Q: What is the target, and what is its site like?

A: It is 50S ribosomal protein L22 from the TACK group of archaea, possibly just one domain of it. The site spans helices and loops, mixing hydrophobic side chains with many charged ones. All structures and outcomes here are computed, with no affinity measurements behind them.

Q: Here is the target sequence: MRKVLRDLLRRSGLNLGDPKILEELVIETHLTKPQLETLLVEFATASLGLRLSTEKKARLRGVSKGAYSRTKRQAMDNIRKSVYTILLLRFLGIMSDENIASIMEAAKLIAEGRLSDAMLLLRSVTLCDITKR

And here is the starting binder: SISEEDESEEERAIRLDRENPNPASRLFRSLSLEEKRQAFWLYILDGGYGLEGDGDDGAYKVFAKYAAKVAAANQ

The predicted pose of the binder on its target:
């Protein structure tokens, strides 16, 4: 990641957290590193009220304007589709309310730096009717 | 009054921004970090695209809609 982008992210108030956790989460997603960096440029520039052209934003990442635009589209599409995939699985009843709650709790554990605990929680079967007995 | 010869590039940029204010930019500067996150999230769900085809200005217009929605919700 370029130093200019890191400084911009710090000014925007966005904390990337533990680099190891970030790297391990990205591997589990459809987001590529270029897509993630593009998303961060979009957030940081918007948050600071910087009205930058696509060409200037592409320079923050060291790529062409065309490459930036394509990567941005891919990143936004991946995020949106991931959200709607979860909504679809819930609508079909493949995911339960307990499964949704587990995702929320795993996110809290990750924010605390407890990635391994979050992953174990996602695989747990104790969140259902077993505990109500 | 200022002639064109006396106007620096910075002064011209400030004048042009004043003449064509971007409501999203002004609103974003007033939002808290959490409000910015909420507006950005809604922008992502809408695809992160400009509805009018110009990615730079079109994206800000969509983002401005969600920033205004977040600001209104906090009243």
């Amino acid at each position: 990641m370029r130093k200019v982008l890191r400084d911009l992210l710090r000014r925007s108030g966005l904390n990337l957290g533990d680099p190891k956790i970030l790297e391990e989460l990205v591997i589990e997603t459809h987001l590529t590193k270029p897509q993630l960096e593009t998303l961060l440029v979009e957030f940081a520039t918007a948050s600071l009220g910087l009205r930058l052209s696509t060409e200037k934003k592409a320079r923050l990442r060291g790529v062409s304007k065309g490459a930036y635009s394509r990567t941005k589209r891919q990143a936004m599409d991946n995020i949106r589709k991931s959200v709607y995939t979860i909504l679809l699985l819930r609508f079909l009843g493949i995911m339960s309310d307990e499964n949704i709650a587990s995702i929320m709790e795993a996110a809290k554990l990750i924010a605390e730096g407890r990635l391994s605990d979050a992953m174990l929680l996602l695989r747990s079967v104790t969140l259902c009717d077993i505990t109500k007995r | 009054s200022i002639s064109e010869e006396d106007e620096s590039e910075e002064e011209r940029a400030i004048r042009l921004d004043r003449e064509n204010p971007n409501p999203a930019s002004r609103l974003f500067r007033s939002l808290s970090l959490e409000e910015k996150r909420q507006a950005f999230w809604l922008y992502i769900l809408d695809g992160g695209y400009g509805l009018e085809g110009d990615g730079d200005d079109g994206a800000y217009k969509v983002f401005a809609k969600y920033a205004a929605k977040v600001a209104a919700a906090n009243q």

Each mutant is compared with its parent, the best design so far. What does the binder substitution F40L do?

A: It ranks lower. In the binder's fourth helix, F40 rests against target E42 and F43. The mutant cannot be placed reliably, so its contacts are unknown, but leucine may be too small to replace the ring.

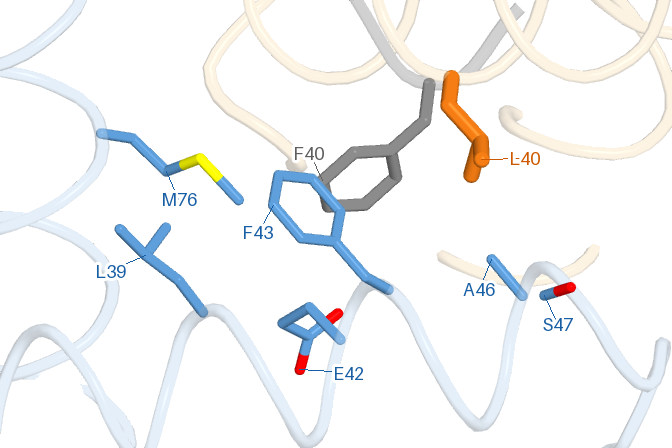
F40L near target E42, F43 and M76, with the old side chain gray, the new one orange and target residues blue. Only one of the repeated predictions is pictured each time, with dashes for its possible hydrogen bonds; the text counts only contacts that most of the models share.

Q: What about K36R, in the same helix?

A: The rank is about the same. Binder K36 touches target S47 and hydrogen-bonds to its backbone. Arginine keeps the contact and the positive charge without that bond, suggesting the bond is dispensable. The parent stays.

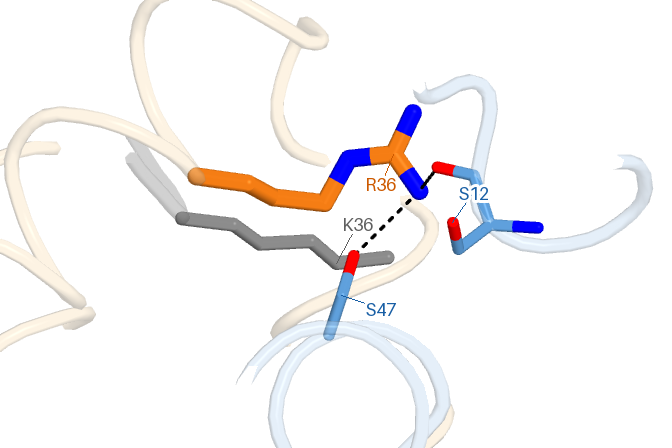
K36R beside target S12 and S47.

Q: How does F40R fare?

A: It is expected to be a much weaker binder. The ring that meets target E42 and F43 is gone, and no dependable pose emerges. Arginine could in principle pair with E42, but a flexible, charged chain seems a poor substitute for a flat hydrophobic face.

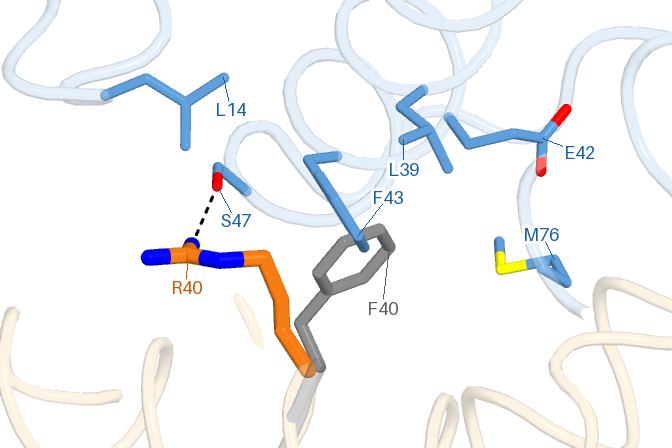
F40R among target L39, E42, F43 and M76.

Q: And F63L, in the fifth helix?

A: It ranks level with the parent. Binder F63 lies against target A46, which leucine only grazes. Elsewhere, binder R29 reaches target L48 and G49, while binder R12 approaches the like charge of target K56. These shifts may offset each other, or simply matter little.

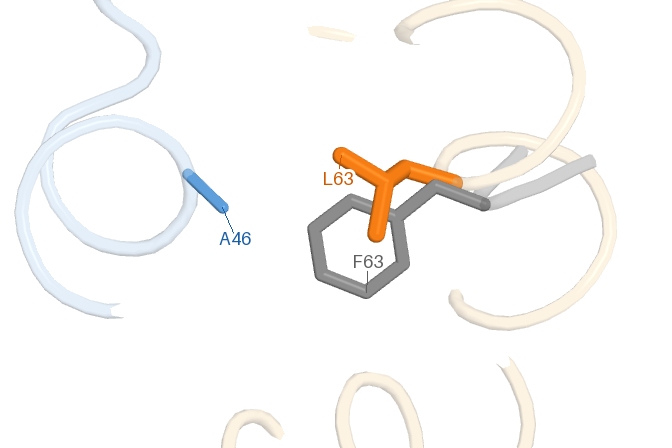
F63L next to target A46.

Q: What happens with Y60E, also in that helix?

A: Predicted binding hardly changes. Binder Y60 leans on target R51. Glutamate keeps that contact and adds a hydrogen bond to the R51 backbone, but forms no salt bridge despite the opposite charges. Binder D56 loses its bond to the target T54 backbone.

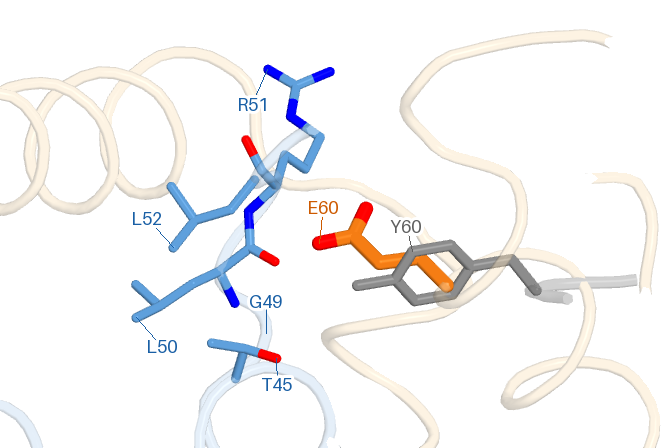
Y60E with target G49, L50, R51 and L52.

Q: And Y60F?

A: This ranks about the same too. Without the hydroxyl, the ring still meets target R51 and also touches G49, while binder D56 loses the same backbone bond. The hydroxyl appears to contribute little.

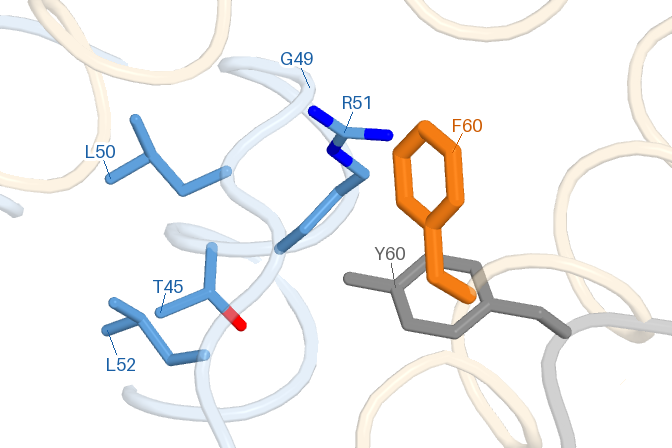
Y60F with target G49, L50, R51 and L52.

Q: What does F40Y/F63M give?

A: A mutant that ranks lower. In the parent, binder F40 meets target E42 and F43, and binder F63 meets target A46; the mutant's pose is too uncertain to compare. The earlier substitutions make position 40 the likelier cause, but neither change is tested alone.

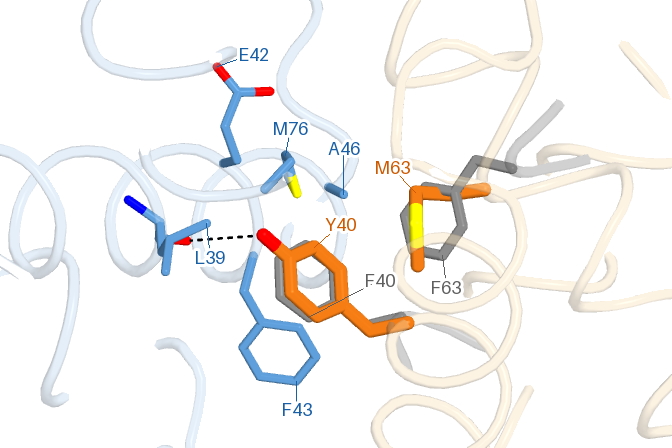
F40Y/F63M near target E42, F43, A46 and M76.

Q: How about R37Y/D56Y?

A: The rank holds steady. In the fourth helix, binder Y37 keeps the arginine's contact with target F43 and adds target L14. In a binder loop, Y56 still touches target S53 but gives up the aspartate's hydrogen bonds to T54. Extra hydrophobic contact may balance the lost polar bonds. The starting design remains the parent.

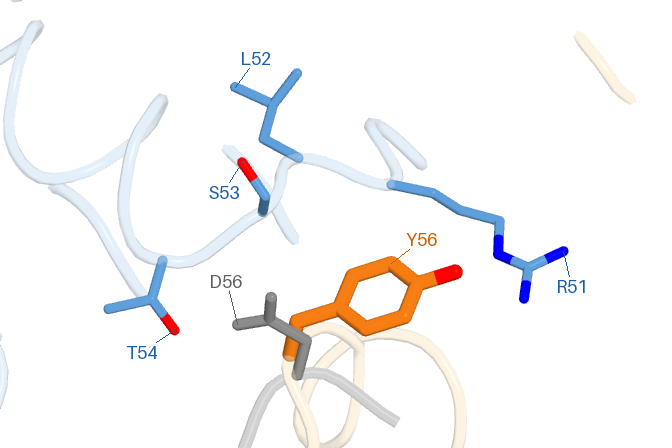
D56Y beside target S53 and T54.

Q: What does F28I do in the third helix?

A: It ranks far higher and becomes the parent. Binder F28 only brushes target A46 and S47, whereas isoleucine settles against S47 and G49. Binder A13 and I14 now reach target K56 and L50, respectively, and binder R29 hydrogen-bonds to the target L48 backbone, though binder D56 loses its bond to the target T54 backbone. The smaller, branched side chain plausibly lets the second and third helices sit closer to the target.

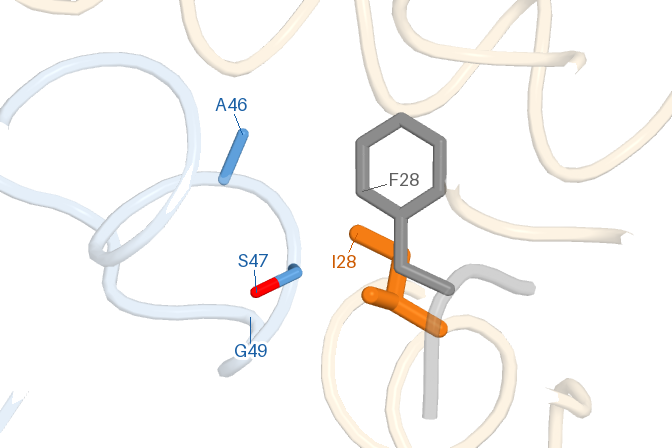
F28I with target A46, S47 and G49.

Q: And G48H on that parent?

A: There is no real change in rank. In a binder loop, G48 hydrogen-bonds through its backbone to target K72, while histidine makes no lasting contact. That bond seems expendable, and the substitution is not kept.

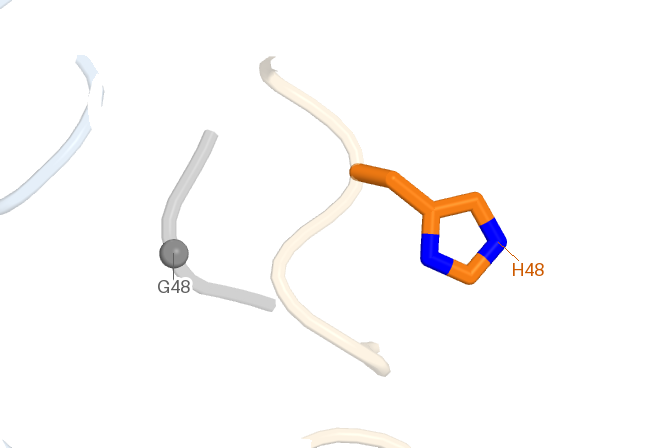
G48H, with the old binder laid onto the new pose and no target residue close enough to draw.

Q: What comes of D17E/G50E?

A: It is expected to be a stronger binder, and both substitutions carry forward. In the second helix, binder D17 touches target L50; the longer glutamate forms a salt bridge with target R51 and hydrogen-bonds to its backbone. In the binder loop, G50 has no stable contact, whereas E50 pairs with target R73, albeit near the like-charged D77.

Binder F40, I44 and L45 also gain contacts with target M76, R80 and V83, respectively, while binder Y43 lets go of target E42 and binder D57 of target R51. Matching acids to arginines probably helps, but the credit cannot be divided between the substitutions.

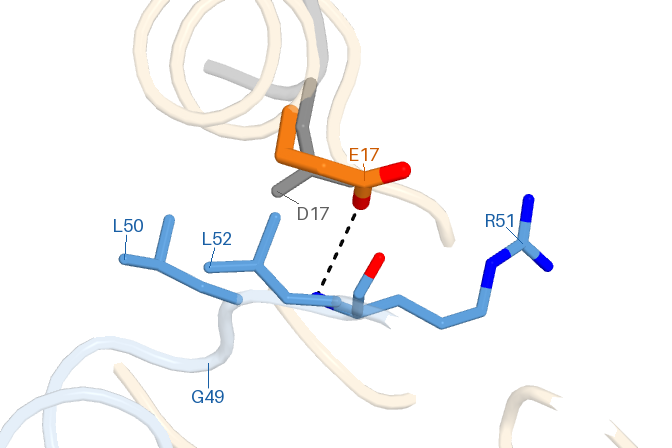
D17E beside target L50 and R51.

Q: How does K36V compare?

A: It ranks lower. Valine touches target F43 and S47, but cannot make the lysine's hydrogen bond. Since K36R loses that bond at no cost, shape or charge is the likelier issue. Binder I28 also loses target S47, and binder I14 loses target L8, so a short, branched residue may shift how the binder sits.

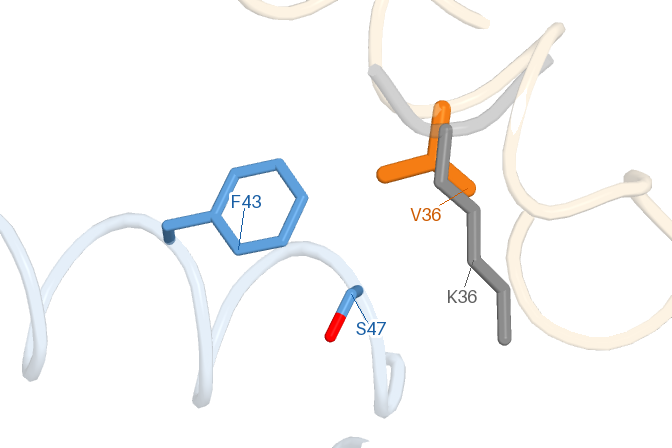
K36V with target F43 and S47.

Q: What about I2A/E10S?

A: It ranks alongside the parent. Binder position 2, in the first helix, has no persistent target contact with either residue. In the second helix, serine touches target L60 just as glutamate does, so the interface changes little.

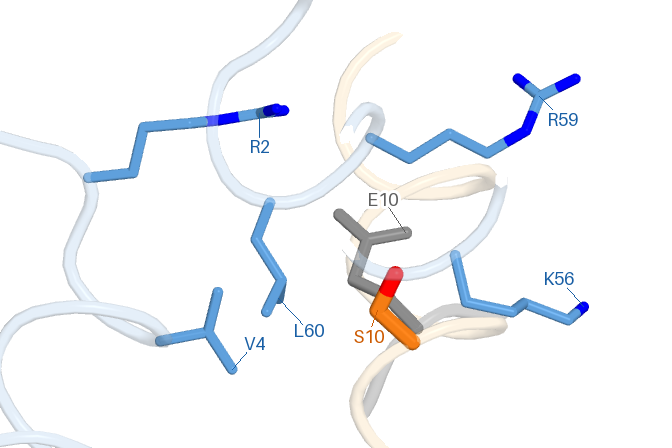
E10S near target K56, R59 and L60.

Q: And E50L?

A: Expected binding is much the same, so glutamate stays. Leucine still lies against target R73, losing both the salt bridge and the possible repulsion from target D77. Binder Y49 gains contact with target R80, and binder D57 pairs with target R51 again. The salt bridge to R73 therefore looks replaceable.

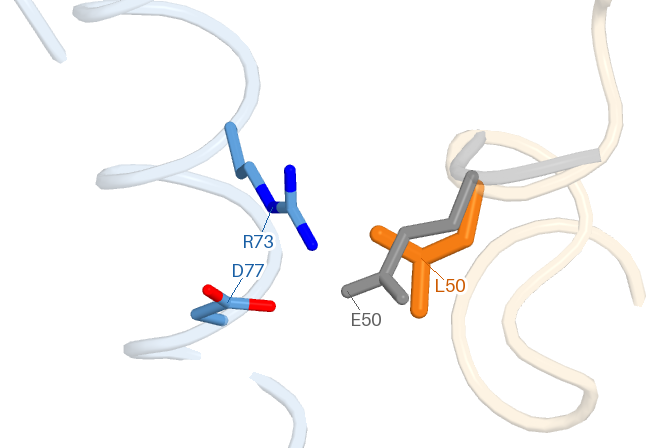
E50L beside target R73 and D77.

Q: What does Y60H do?

A: This mutant ranks higher and becomes the parent. By now binder Y60 touches target G49, L50 and R51; histidine touches only R51. However, binder N20 gains a backbone hydrogen bond to target R51, binder N22 also meets R51, and binder Y49 reaches target R80. The smaller ring may make room around that arginine. Y60E and Y60F come from a different parent, so a specific preference for histidine is uncertain.

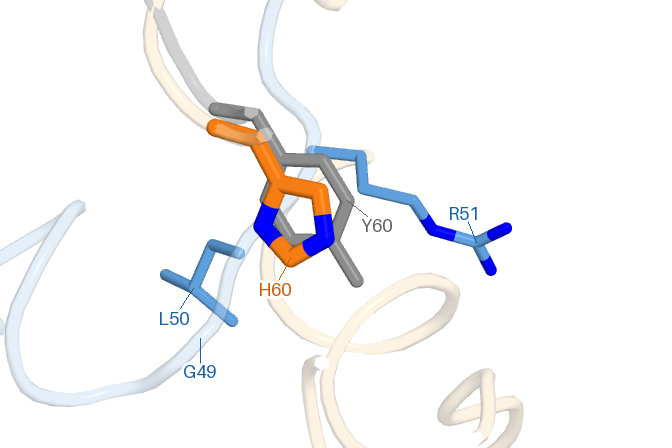
Y60H with target G49, L50 and R51.

Q: How about Y43K, in the fourth helix?

A: It is expected to be a weaker binder. Binder Y43 hydrogen-bonds to target K72, whereas lysine merely skims target M76 and might be repelled by K72. The backbone bonds from binder N20 to target R51 and from binder L45 to target R80 also disappear. New contacts at binder I14 and K36 apparently do not compensate.

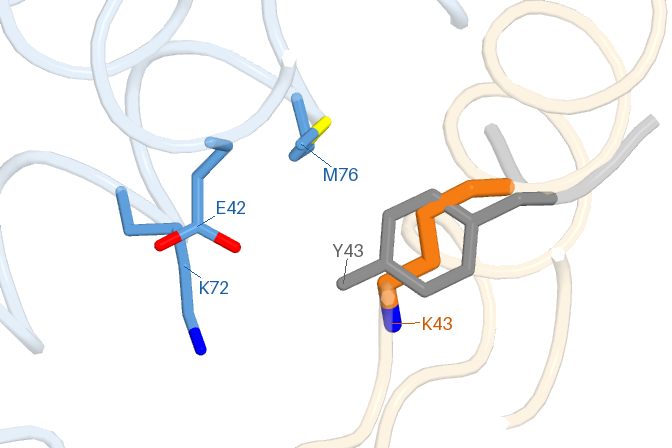
Y43K near target E42, K72 and M76.

Q: And R18Y/R29T?

A: The pair ranks lower. In the second helix, binder R18 sits near the like charge of target R11; tyrosine removes that but scarcely reaches target L50. In the third helix, binder R29 hydrogen-bonds to the backbone of target L48 and G49, while the shorter threonine only touches L48. Binder E50 also loses its packing against target R73. The missing backbone bonds are a plausible cause, though neither substitution is isolated.

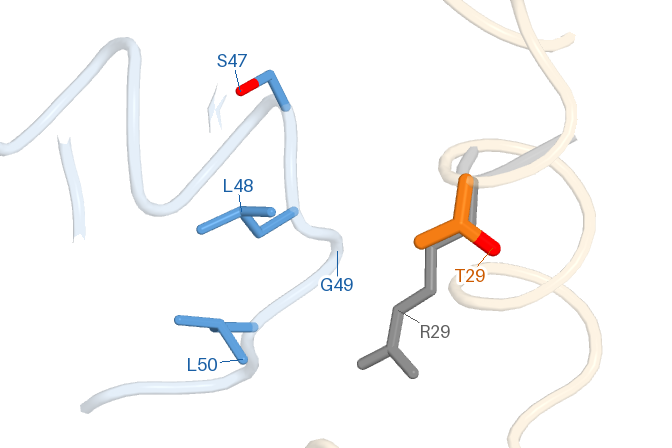
R29T beside target S47, L48 and G49.

Q: Which design is best overall?

A: The one carrying D17E/F28I/G50E/Y60H, which ranks far higher than the start and has a confidently predicted interface. Its sequence is: SISEEDESEEERAIRLERENPNPASRLIRSLSLEEKRQAFWLYILDGGYELEGDGDDGAHKVFAKYAAKVAAANQ

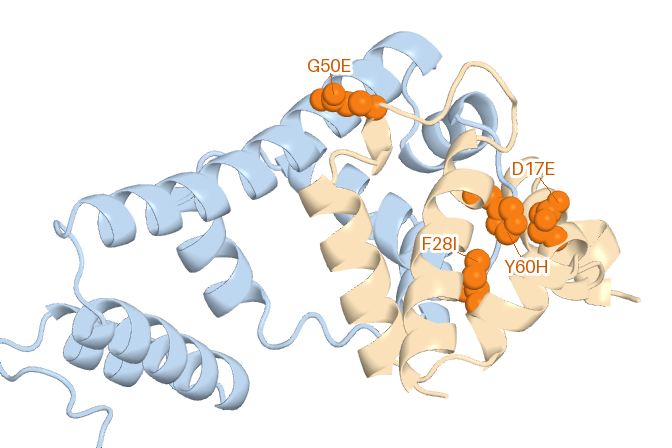
The whole final complex, with the target pale blue, the binder pale orange and side chains that differ from the start as orange spheres.

Q: What does this target want from a binder?

A: The predictions favor a hydrophobic core on the binder's fourth helix, with F40 against target L39, E42, F43 and M76. Binder W41, I44 and L45 extend it across target M76, I79 and V83, though they are not varied here. Beside that core, the favored choices are tyrosine at binder position 43, bonding to target K72, and a long, positive side chain at 36.

Around target S47 to R51, they favor a compact isoleucine at binder position 28 and histidine at 60. Glutamate at 17 and arginine at 29 also look suited to this stretch, on the evidence of paired substitutions. Binder positions 48, 50 and 63 tolerate the single changes tried.

For predicted binding, avoid leucine and especially arginine at binder position 40, phenylalanine at 28, valine at 36, lysine at 43, and the pairs F40Y/F63M and R18Y/R29T.